Interviewer: The target is isomaltosyltransferase (ctsY) from Sporosarcina globispora: VEYEAEFGVQSGVSTNTNHAGYTGTGFVDGFETLGDNVAFDVSVKAAGTYTMKVRYSSGAGNGSRAIYVNNTKVTDLALPQTTSWDTWGTATFSVSLSTGLNTVKVSYDGTSSLGINFDNIAIV

The starting antibody Fv is: VH: EVQLVESGGGLVQPGRSLRLSCAASGFTFDDYAIHWVRLAPGKGLEWVSGISWDSGSIGYADSVKGRFTISRDNAKNSLYLQMNSLRAEDTALYYCAKDRLFRKESYAFDVWGQGTTVTVSS VL: QSVVTQPPSASGSLGQSVTISCTGTSSDVGGWNYVSWYQQHPGKAPKLMIFHVSRRPSGVPDRFSGSKSGNTASLTVSGLQAEDEADYYCSSYAGSNLVFGGGTKLTVL

The two are predicted to dock like this:
């Protein structure tokens, strides 16, 4: 299941289309201030460990974003540099999810770096 | 102190050329996109041209395409605007302006120079 | 070339609120979140007041706020002070270029 960033709940960030190659109707950027995030309601049938992936662009260098599940930080996701802002990469991470609804956030926090363009997130 | 200082303006006749310069100091010039914006009497601000930190992306307003060329020399912390085939409507105060984001576009300019005046008149 | 429209003037009394509009199309203000507002006092360079539709740079008072609805962005200045008297310009990315509004002269009465 794919969750397009532009349809997540956006806080401090915005949907834009000024770079090519995004899925859906756009991508999200503007992760510039602590707490800027996109949140998704992710529902699973069973509690357990899930692999999730982020599709992103990081044209300025090796970036990172924090991942929160149900308001608890679970990892700092590395987002290796992409060749350009029109080139997209995939980064994966593991999370523990509870049965039913989980709030997953891709967030700029004190350990995050660089601007990124965020396209979508998915359970692998 | 973060500064941008424009130079090279003057009075020229239509059809002639001028080259504007913008000297940057107080920040790492080659990490930021820089733009030219002009202020014409009675018309307000107008974006003229922009260039990315590595010169890999360049844009021009339709009113200046084919006549103006933006360039940068990162070793000299300098931005340039070569203005050819000048017209009366190019008369303005020309600013250089820095995009606020490190190696990413935001099209929001946090540092401006004081401008250099170009007057195109017979 | 894209054009965005601002009222040429606006006014309000000390302590009141004023909203300045910036109206474009789906190709600029309506289509992108690269919308900024600049304040310019006579003889001075423009100063960035709002970026990314609604974000304030460090040092800009929170009485300046920005928003967007459809093809119209708005700058609201609350608690008007004498120093707010200036020209205000919006700008928006427009797909291949950046466009500015024609400017609004704000007078504090």
């Amino acid at each position: 299941v794919e969750y397009e960033a532009e349809f997540g709940v956006q806080s401090g960030v915005s949907t834009n289309t000024n770079h090519a190659g995004y899925t859906g109707t756009g991508f999200v950027d503007g992760f510039e201030t602590l707490g800027d995030n996109v949140a998704f309601d992710v529902s699973v049938k069973a509690a357990g460990t899930y692999t999730m992936k982020v599709r992103y662009s990081s044209g300025a260098g090796n970036g990172s974003r924090a991942i929160y599940v149900n308001n608890t930080k679970v990892t700092d996701l590395a987002l290796p540099q992409t060749t350009s802002w029109d080139t997209w990469g995939t980064a994966t991470f593991s999370v523990s999810l509870s049965t039913g609804l989980n709030t997953v956030k891709v967030s700029y926090d004190g350990t995050s770096s660089l601007g990124i363009n965020f396209d979508n997130i998915a359970i692998v | 102190e973060v500064q941008l200082v424009e130079s090279g303006g003057g009075l020229v006749q239509p059809g002639r050329s001028l080259r504007l310069s913008c000297a940057a100091s107080g920040f790492t010039f080659d990490d930021y996109a820089i733009h030219w914006v002009r202020l014409a009497p009675g018309k307000g601000l107008e974006w003229v041209s922009g260039i990315s930190w590595d010169s890999g992306s360049i844009g021009y307003a339709d009113s200046v395409k084919g006549r103006f060329t933006i360039s940068r020399d990162n070793a000299k912390n300098s931005l340039y605007l070569q203005m050819n085939s000048l017209r009366a409507e190019d008369t303005a105060l020309y600013y250089c302006a820095k995009d606020r984001l490190f190696r990413k576009e935001s099209y929001a300019f946090d540092v401006w120079g004081q401008g250099t005046t170009v007057t195109v008149s017979s | 070339q894209s054009v965005v429209t601002q009222p040429p003037s606006a006014s309000g009394s000390l302590g009141q609120s004023v909203t300045i509009s910036c109206t474009g199309t789906s190709s600029d203000v309506g289509g992108w979140n690269y919308v900024s507002w600049y304040q310019q006092h006579p003889g001075k360079a423009p100063k960035l007041m709002i970026f990314h539709v609604s974000r304030r740079p460090s040092g800009v008072p929170d009485r300046f706020s920005g928003s967007k609805s459809g093809n119209t962005a708005s700058l609201t200045v609350s608690g008007l002070q004498a120093e707010d008297e200036a020209d205000y310009y919006c700008s928006s990315y427009a797909g291949s270029n950046l466009v500015f509004g024609g400017g609004t002269k704000l007078t504090v009465l």

Designer: All structures and effects on binding here are a prediction model's presumably reasonable estimates, not measurements.

Interviewer: The first round puts aspartate in place of L:Gly31, which has no steady target contact. Numbering is sequential along each chain, with H: for heavy, L: for light and no prefix for the target. What happens?

Designer: Predicted affinity is about the same, so the start remains the parent, the design that edits build on. The aspartate only grazes Thr17, probably too little to matter.

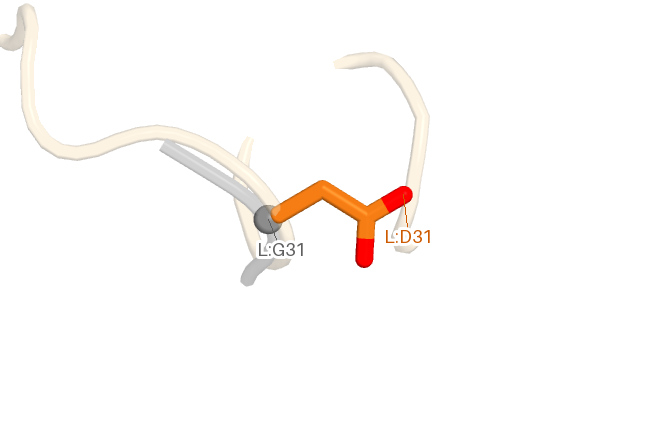
Aspartate (orange) in place of L:Gly31 (gray), with no target residue, blue in other close-ups, near enough to be drawn. In every panel, a dashed line is a polar contact in that particular model; the discussion ignores those that don't recur across predictions.

Interviewer: In CDR-L2, L:Arg55 hydrogen-bonds to Thr33 and the Gly12 backbone and forms a salt bridge with Asp36. What about glutamine in its place?

Designer: It ranks about level, and the parent stays. Glutamine gives up those bonds and rests against Gly12. New contacts elsewhere, including a hydrogen bond from L:His52 to Asn16, may offset the loss.

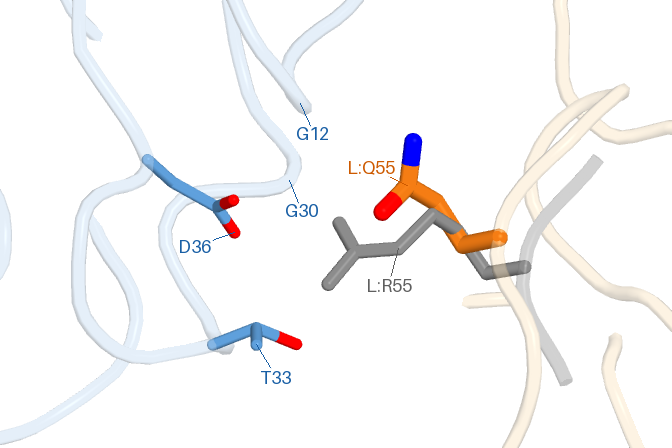
Glutamine in place of L:Arg55, with target Gly12, Gly30, Thr33 and Asp36.

Interviewer: And glutamine in place of L:Asn33? That CDR-L1 residue lies against Ser14, hydrogen-bonds to the Thr15 backbone and uses its own backbone to bond with Asn16.

Designer: The modelled interaction holds steady, and the edit is not kept. The longer amide retains the Ser14 contact and Asn16 bond but loses the Thr15 bond, which therefore seems dispensable.

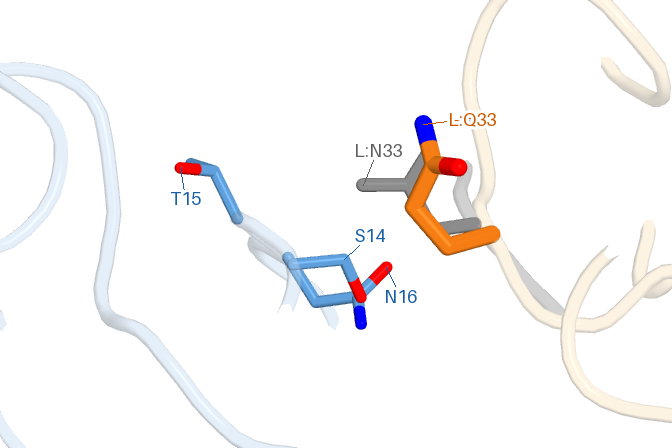
Glutamine in place of L:Asn33, with target Ser14, Thr15 and Asn16.

Interviewer: How does lysine fare in place of L:Arg55, the partner of Gly12, Thr33 and Asp36?

Designer: Predicted affinity rises, and this becomes the parent. Lysine keeps the Asp36 salt bridge and Gly12 bond, and trades Thr33 for a hydrogen bond to the Gly30 backbone. Elsewhere, H:Leu101 loosens against Glu32. Since glutamine makes little difference, the gain may come from a compact positive group fitting between the acid and the backbone oxygens.

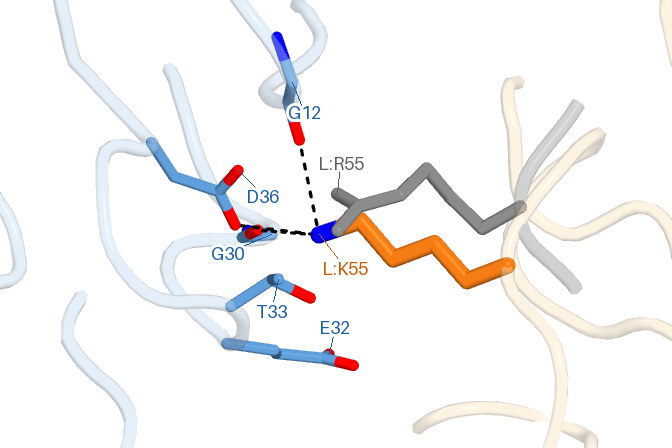
Lysine in place of L:Arg55, with target Gly12, Gly30, Glu32, Thr33 and Asp36.

Interviewer: The next round pairs tryptophan in place of H:Phe102, which sits against Ala60 and Leu114, with glutamine in place of L:Tyr93, which leans on Asn18. How does it compare?

Designer: It ranks far lower and is dropped. There is no reliable model of the complex to read contacts from. The indole may be too bulky, or Asn18 may need its neighbouring ring, but this round cannot separate the edits.

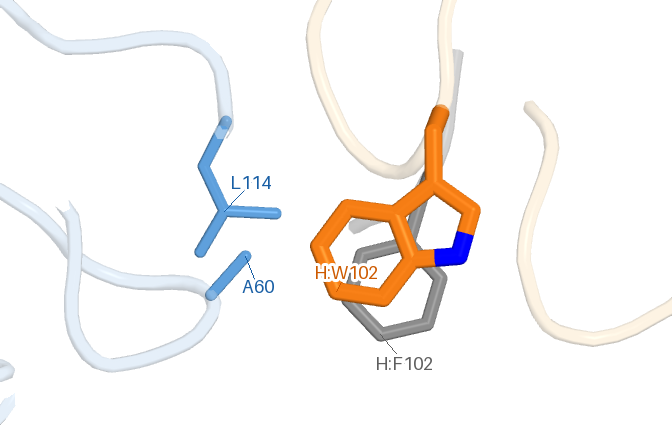
Tryptophan in place of H:Phe102, with target Ala60 and Leu114.

Interviewer: In CDR-H3, H:Arg103 touches Ala60, and its backbone hydrogen-bonds to Trp85. What does histidine do in its place?

Designer: Predicted affinity falls sharply, so arginine stays. The antibody's placement becomes uncertain. Perhaps a short, mostly neutral ring cannot supply arginine's reach or charge.

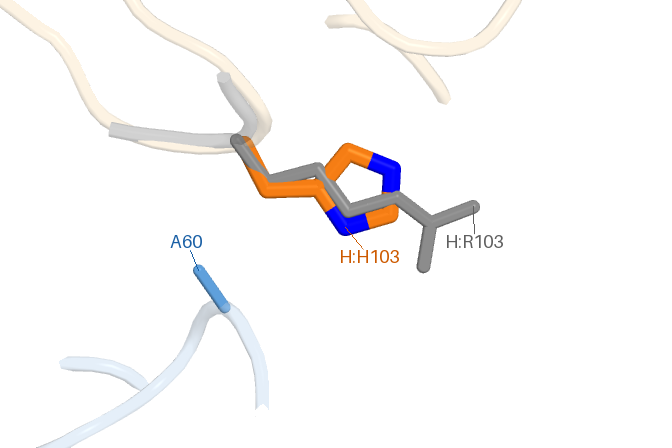
Histidine in place of H:Arg103, with target Ala60.

Interviewer: What about glutamate in place of L:Tyr93, the CDR-L3 ring against Asn18?

Designer: The modelled interaction gets much weaker, and the parent stands. No dependable arrangement emerges, so lost packing and added charge are both possible causes. Removing this ring could also have contributed in the round with glutamine here.

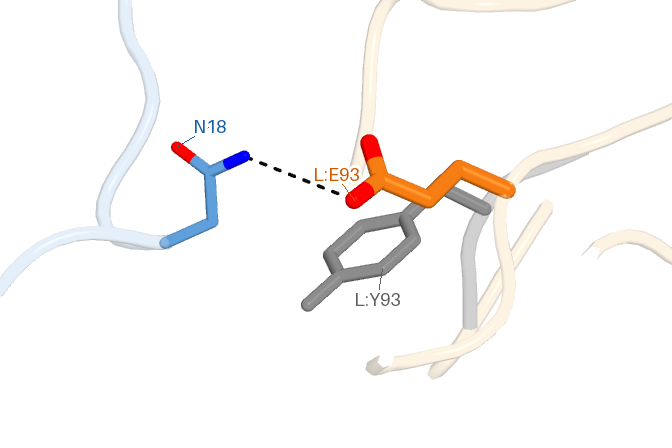
Glutamate in place of L:Tyr93, with target Asn18.

Interviewer: Now tyrosine in place of H:Trp53 comes with tryptophan in place of H:Arg103. Both old residues contact Trp85, and the arginine also meets Ala60. What is the result?

Designer: The pair ranks far below the parent, and neither is kept. The new contacts cannot be placed with confidence. Given the histidine result, losing arginine might be enough, which leaves the effect of H:Tyr53 unknown.

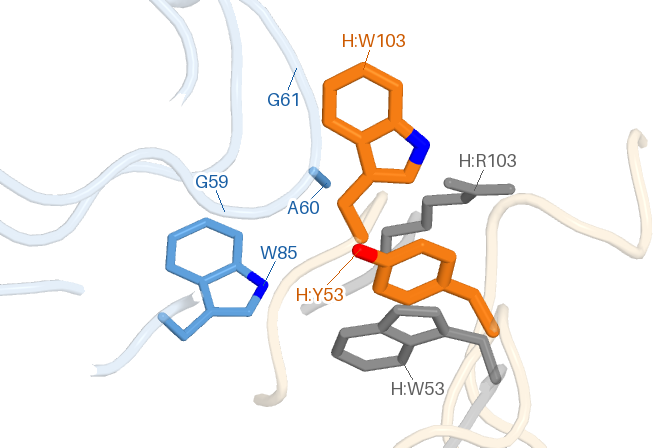
Tryptophan in place of H:Arg103 and tyrosine in place of H:Trp53, with target Gly59, Ala60, Gly61 and Trp85.

Interviewer: Another pair puts tryptophan in place of H:Leu101, now just brushing Glu32, and tyrosine in place of H:Phe102, against Ala60 and Leu114. Where does that rank?

Designer: Higher, and both edits enter the parent. H:Trp101 lies against Gly30 and hydrogen-bonds to Glu32, H:Tyr102 keeps the phenylalanine's contacts, and framework residue L:Phe51 now meets Glu32. An indole offers a broad face and a hydrogen-bond donor that leucine lacks. That may explain the gain, though neither edit is seen alone.

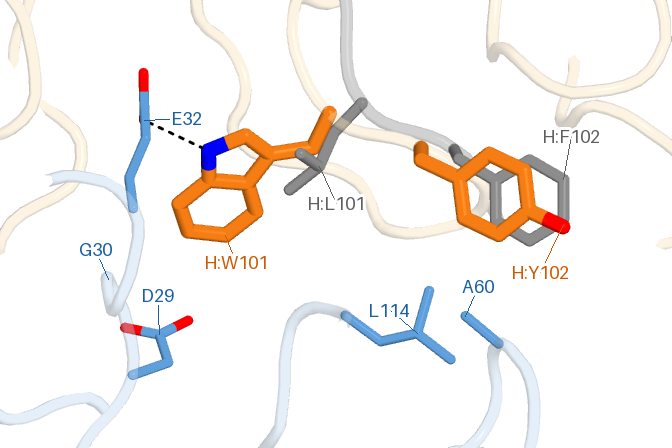
Tyrosine in place of H:Phe102 and tryptophan in place of H:Leu101, with target Asp29, Gly30, Glu32, Ala60 and Leu114.

Interviewer: H:Tyr107 makes only glancing contact with Asn18. What follows from asparagine in its place?

Designer: Predicted affinity falls, so tyrosine remains. Asparagine has no steady target contact, while H:Lys104 gains one with Ile116. These changes do not explain the drop; the ring may help support the CDR-H3 loop.

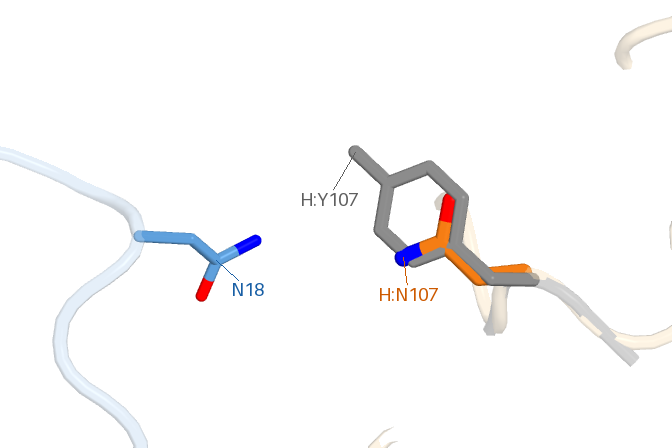
Asparagine in place of H:Tyr107, with target Asn18.

Interviewer: And tyrosine in place of L:Trp32, which rests on Thr17 and Asn18?

Designer: The modelled interaction gets stronger, making this the parent. Tyrosine keeps Asn18 and lets go of Thr17. No new contact accounts for the improvement, although a smaller ring might sit more comfortably on this polar surface.

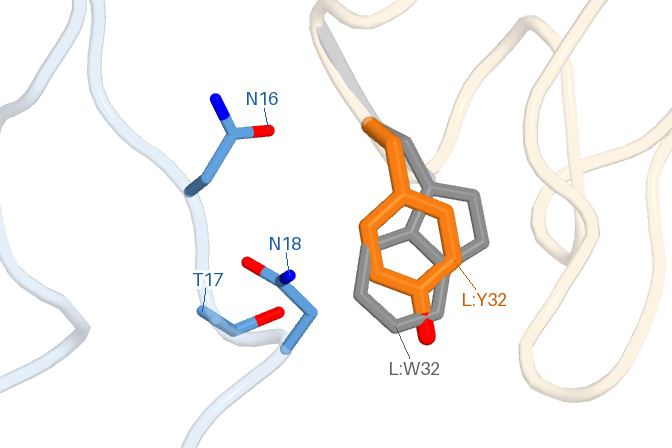
Tyrosine in place of L:Trp32, with target Asn16, Thr17 and Asn18.

Interviewer: H:Lys104 forms a salt bridge with Asp29, hydrogen-bonds to Asn117 and lies along Trp85 and Gly115. How does isoleucine do in its place?

Designer: It ranks far lower, and lysine is retained. Only the Trp85 contact survives. A short, branched hydrocarbon can neither pair with Asp29 nor donate a hydrogen bond to Asn117, which probably accounts for the loss.

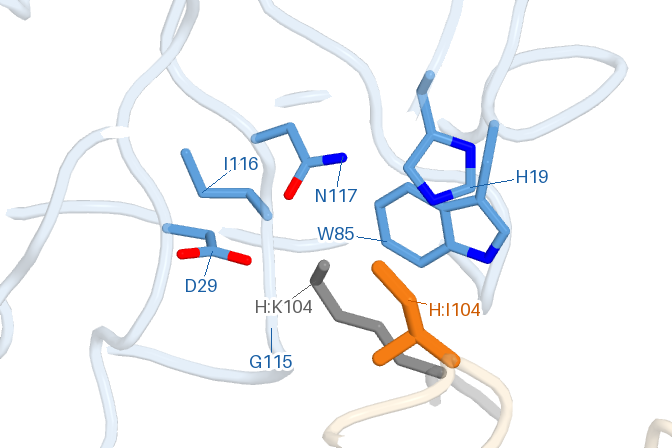
Isoleucine in place of H:Lys104, with target residues including Asp29, Trp85, Gly115 and Asn117.

Interviewer: What about leucine in place of H:Arg103, with its Ala60 contact and backbone bond to Trp85?

Designer: There is a large fall in predicted affinity, so the parent is unchanged. Leucine preserves both interactions, and although H:Lys104 slips off Gly115, the contacts hardly explain so big an effect. Together with the histidine and tryptophan variants, this suggests a role for arginine's length or charge, perhaps because the site is acidic.

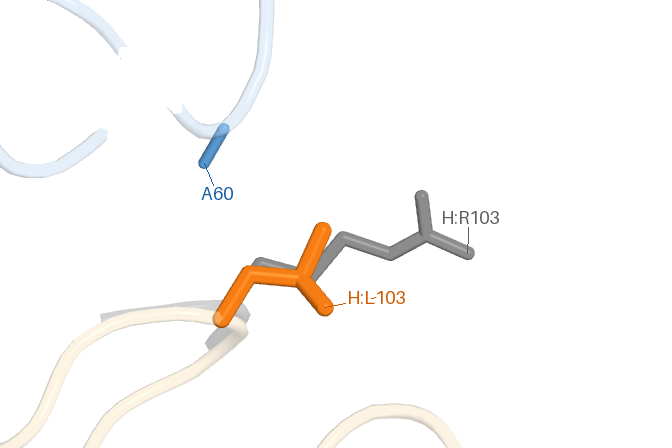
Leucine in place of H:Arg103, with target Ala60.

Interviewer: Glutamine in place of L:Asn33 returns on the current parent, where asparagine still contacts Ser14, Thr15 and Asn16. How does it rank here?

Designer: About level again, and it is not carried forward. Glutamine lies against Ser14 and Asn16 and keeps the backbone bond to Asn16. The Thr15 bond disappears, as does the salt bridge from L:Lys55 to Asp36. The added packing may compensate.

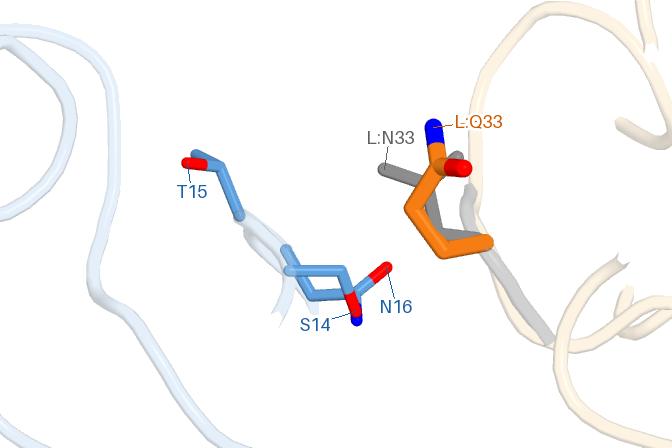
Glutamine in place of L:Asn33, with target Ser14, Thr15 and Asn16.

Interviewer: Which design is best overall?

Designer: The one with lysine in place of L:Arg55, tryptophan in place of H:Leu101, tyrosine in place of H:Phe102 and tyrosine in place of L:Trp32. It ranks far higher than the start, and its interface is confidently predicted: VH: EVQLVESGGGLVQPGRSLRLSCAASGFTFDDYAIHWVRLAPGKGLEWVSGISWDSGSIGYADSVKGRFTISRDNAKNSLYLQMNSLRAEDTALYYCAKDRWYRKESYAFDVWGQGTTVTVSS VL: QSVVTQPPSASGSLGQSVTISCTGTSSDVGGYNYVSWYQQHPGKAPKLMIFHVSKRPSGVPDRFSGSKSGNTASLTVSGLQAEDEADYYCSSYAGSNLVFGGGTKLTVL

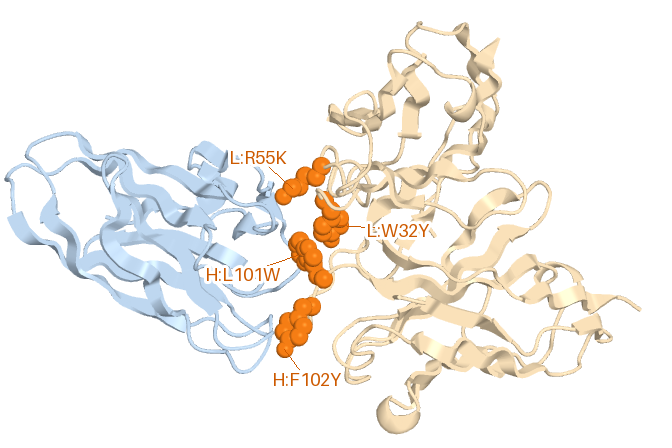
The whole final complex, with the target pale blue, the binder pale orange and side chains that differ from the start as orange spheres.

Interviewer: So what does this target want from a binder?

Designer: The predictions favor positive charges and hydrogen-bond donors facing its acids: H:Lys104 at Asp29, L:Lys55 at Asp36, and H:Trp101 with the unvaried H:Arg100 at Glu32. They also favor keeping H:Arg103 beside Ala60 and Trp85, even though leucine can make the same contacts.

Aromatic rings carry much of the rest. H:Tyr102 covers Ala60 and Leu114, H:Trp53 meets Trp85, and L:Tyr32, L:Tyr93 and the unvaried L:Tyr34 gather around Asn18. At L:Asn33, either amide side chain serves.

The predictions weigh against trading H:Lys104 or H:Arg103 for the uncharged residues tried, putting glutamate in place of L:Tyr93, or putting asparagine in place of H:Tyr107. Ring size needs judging by position: the favored design gains an indole at H:Trp101 but gives one up at L:Tyr32.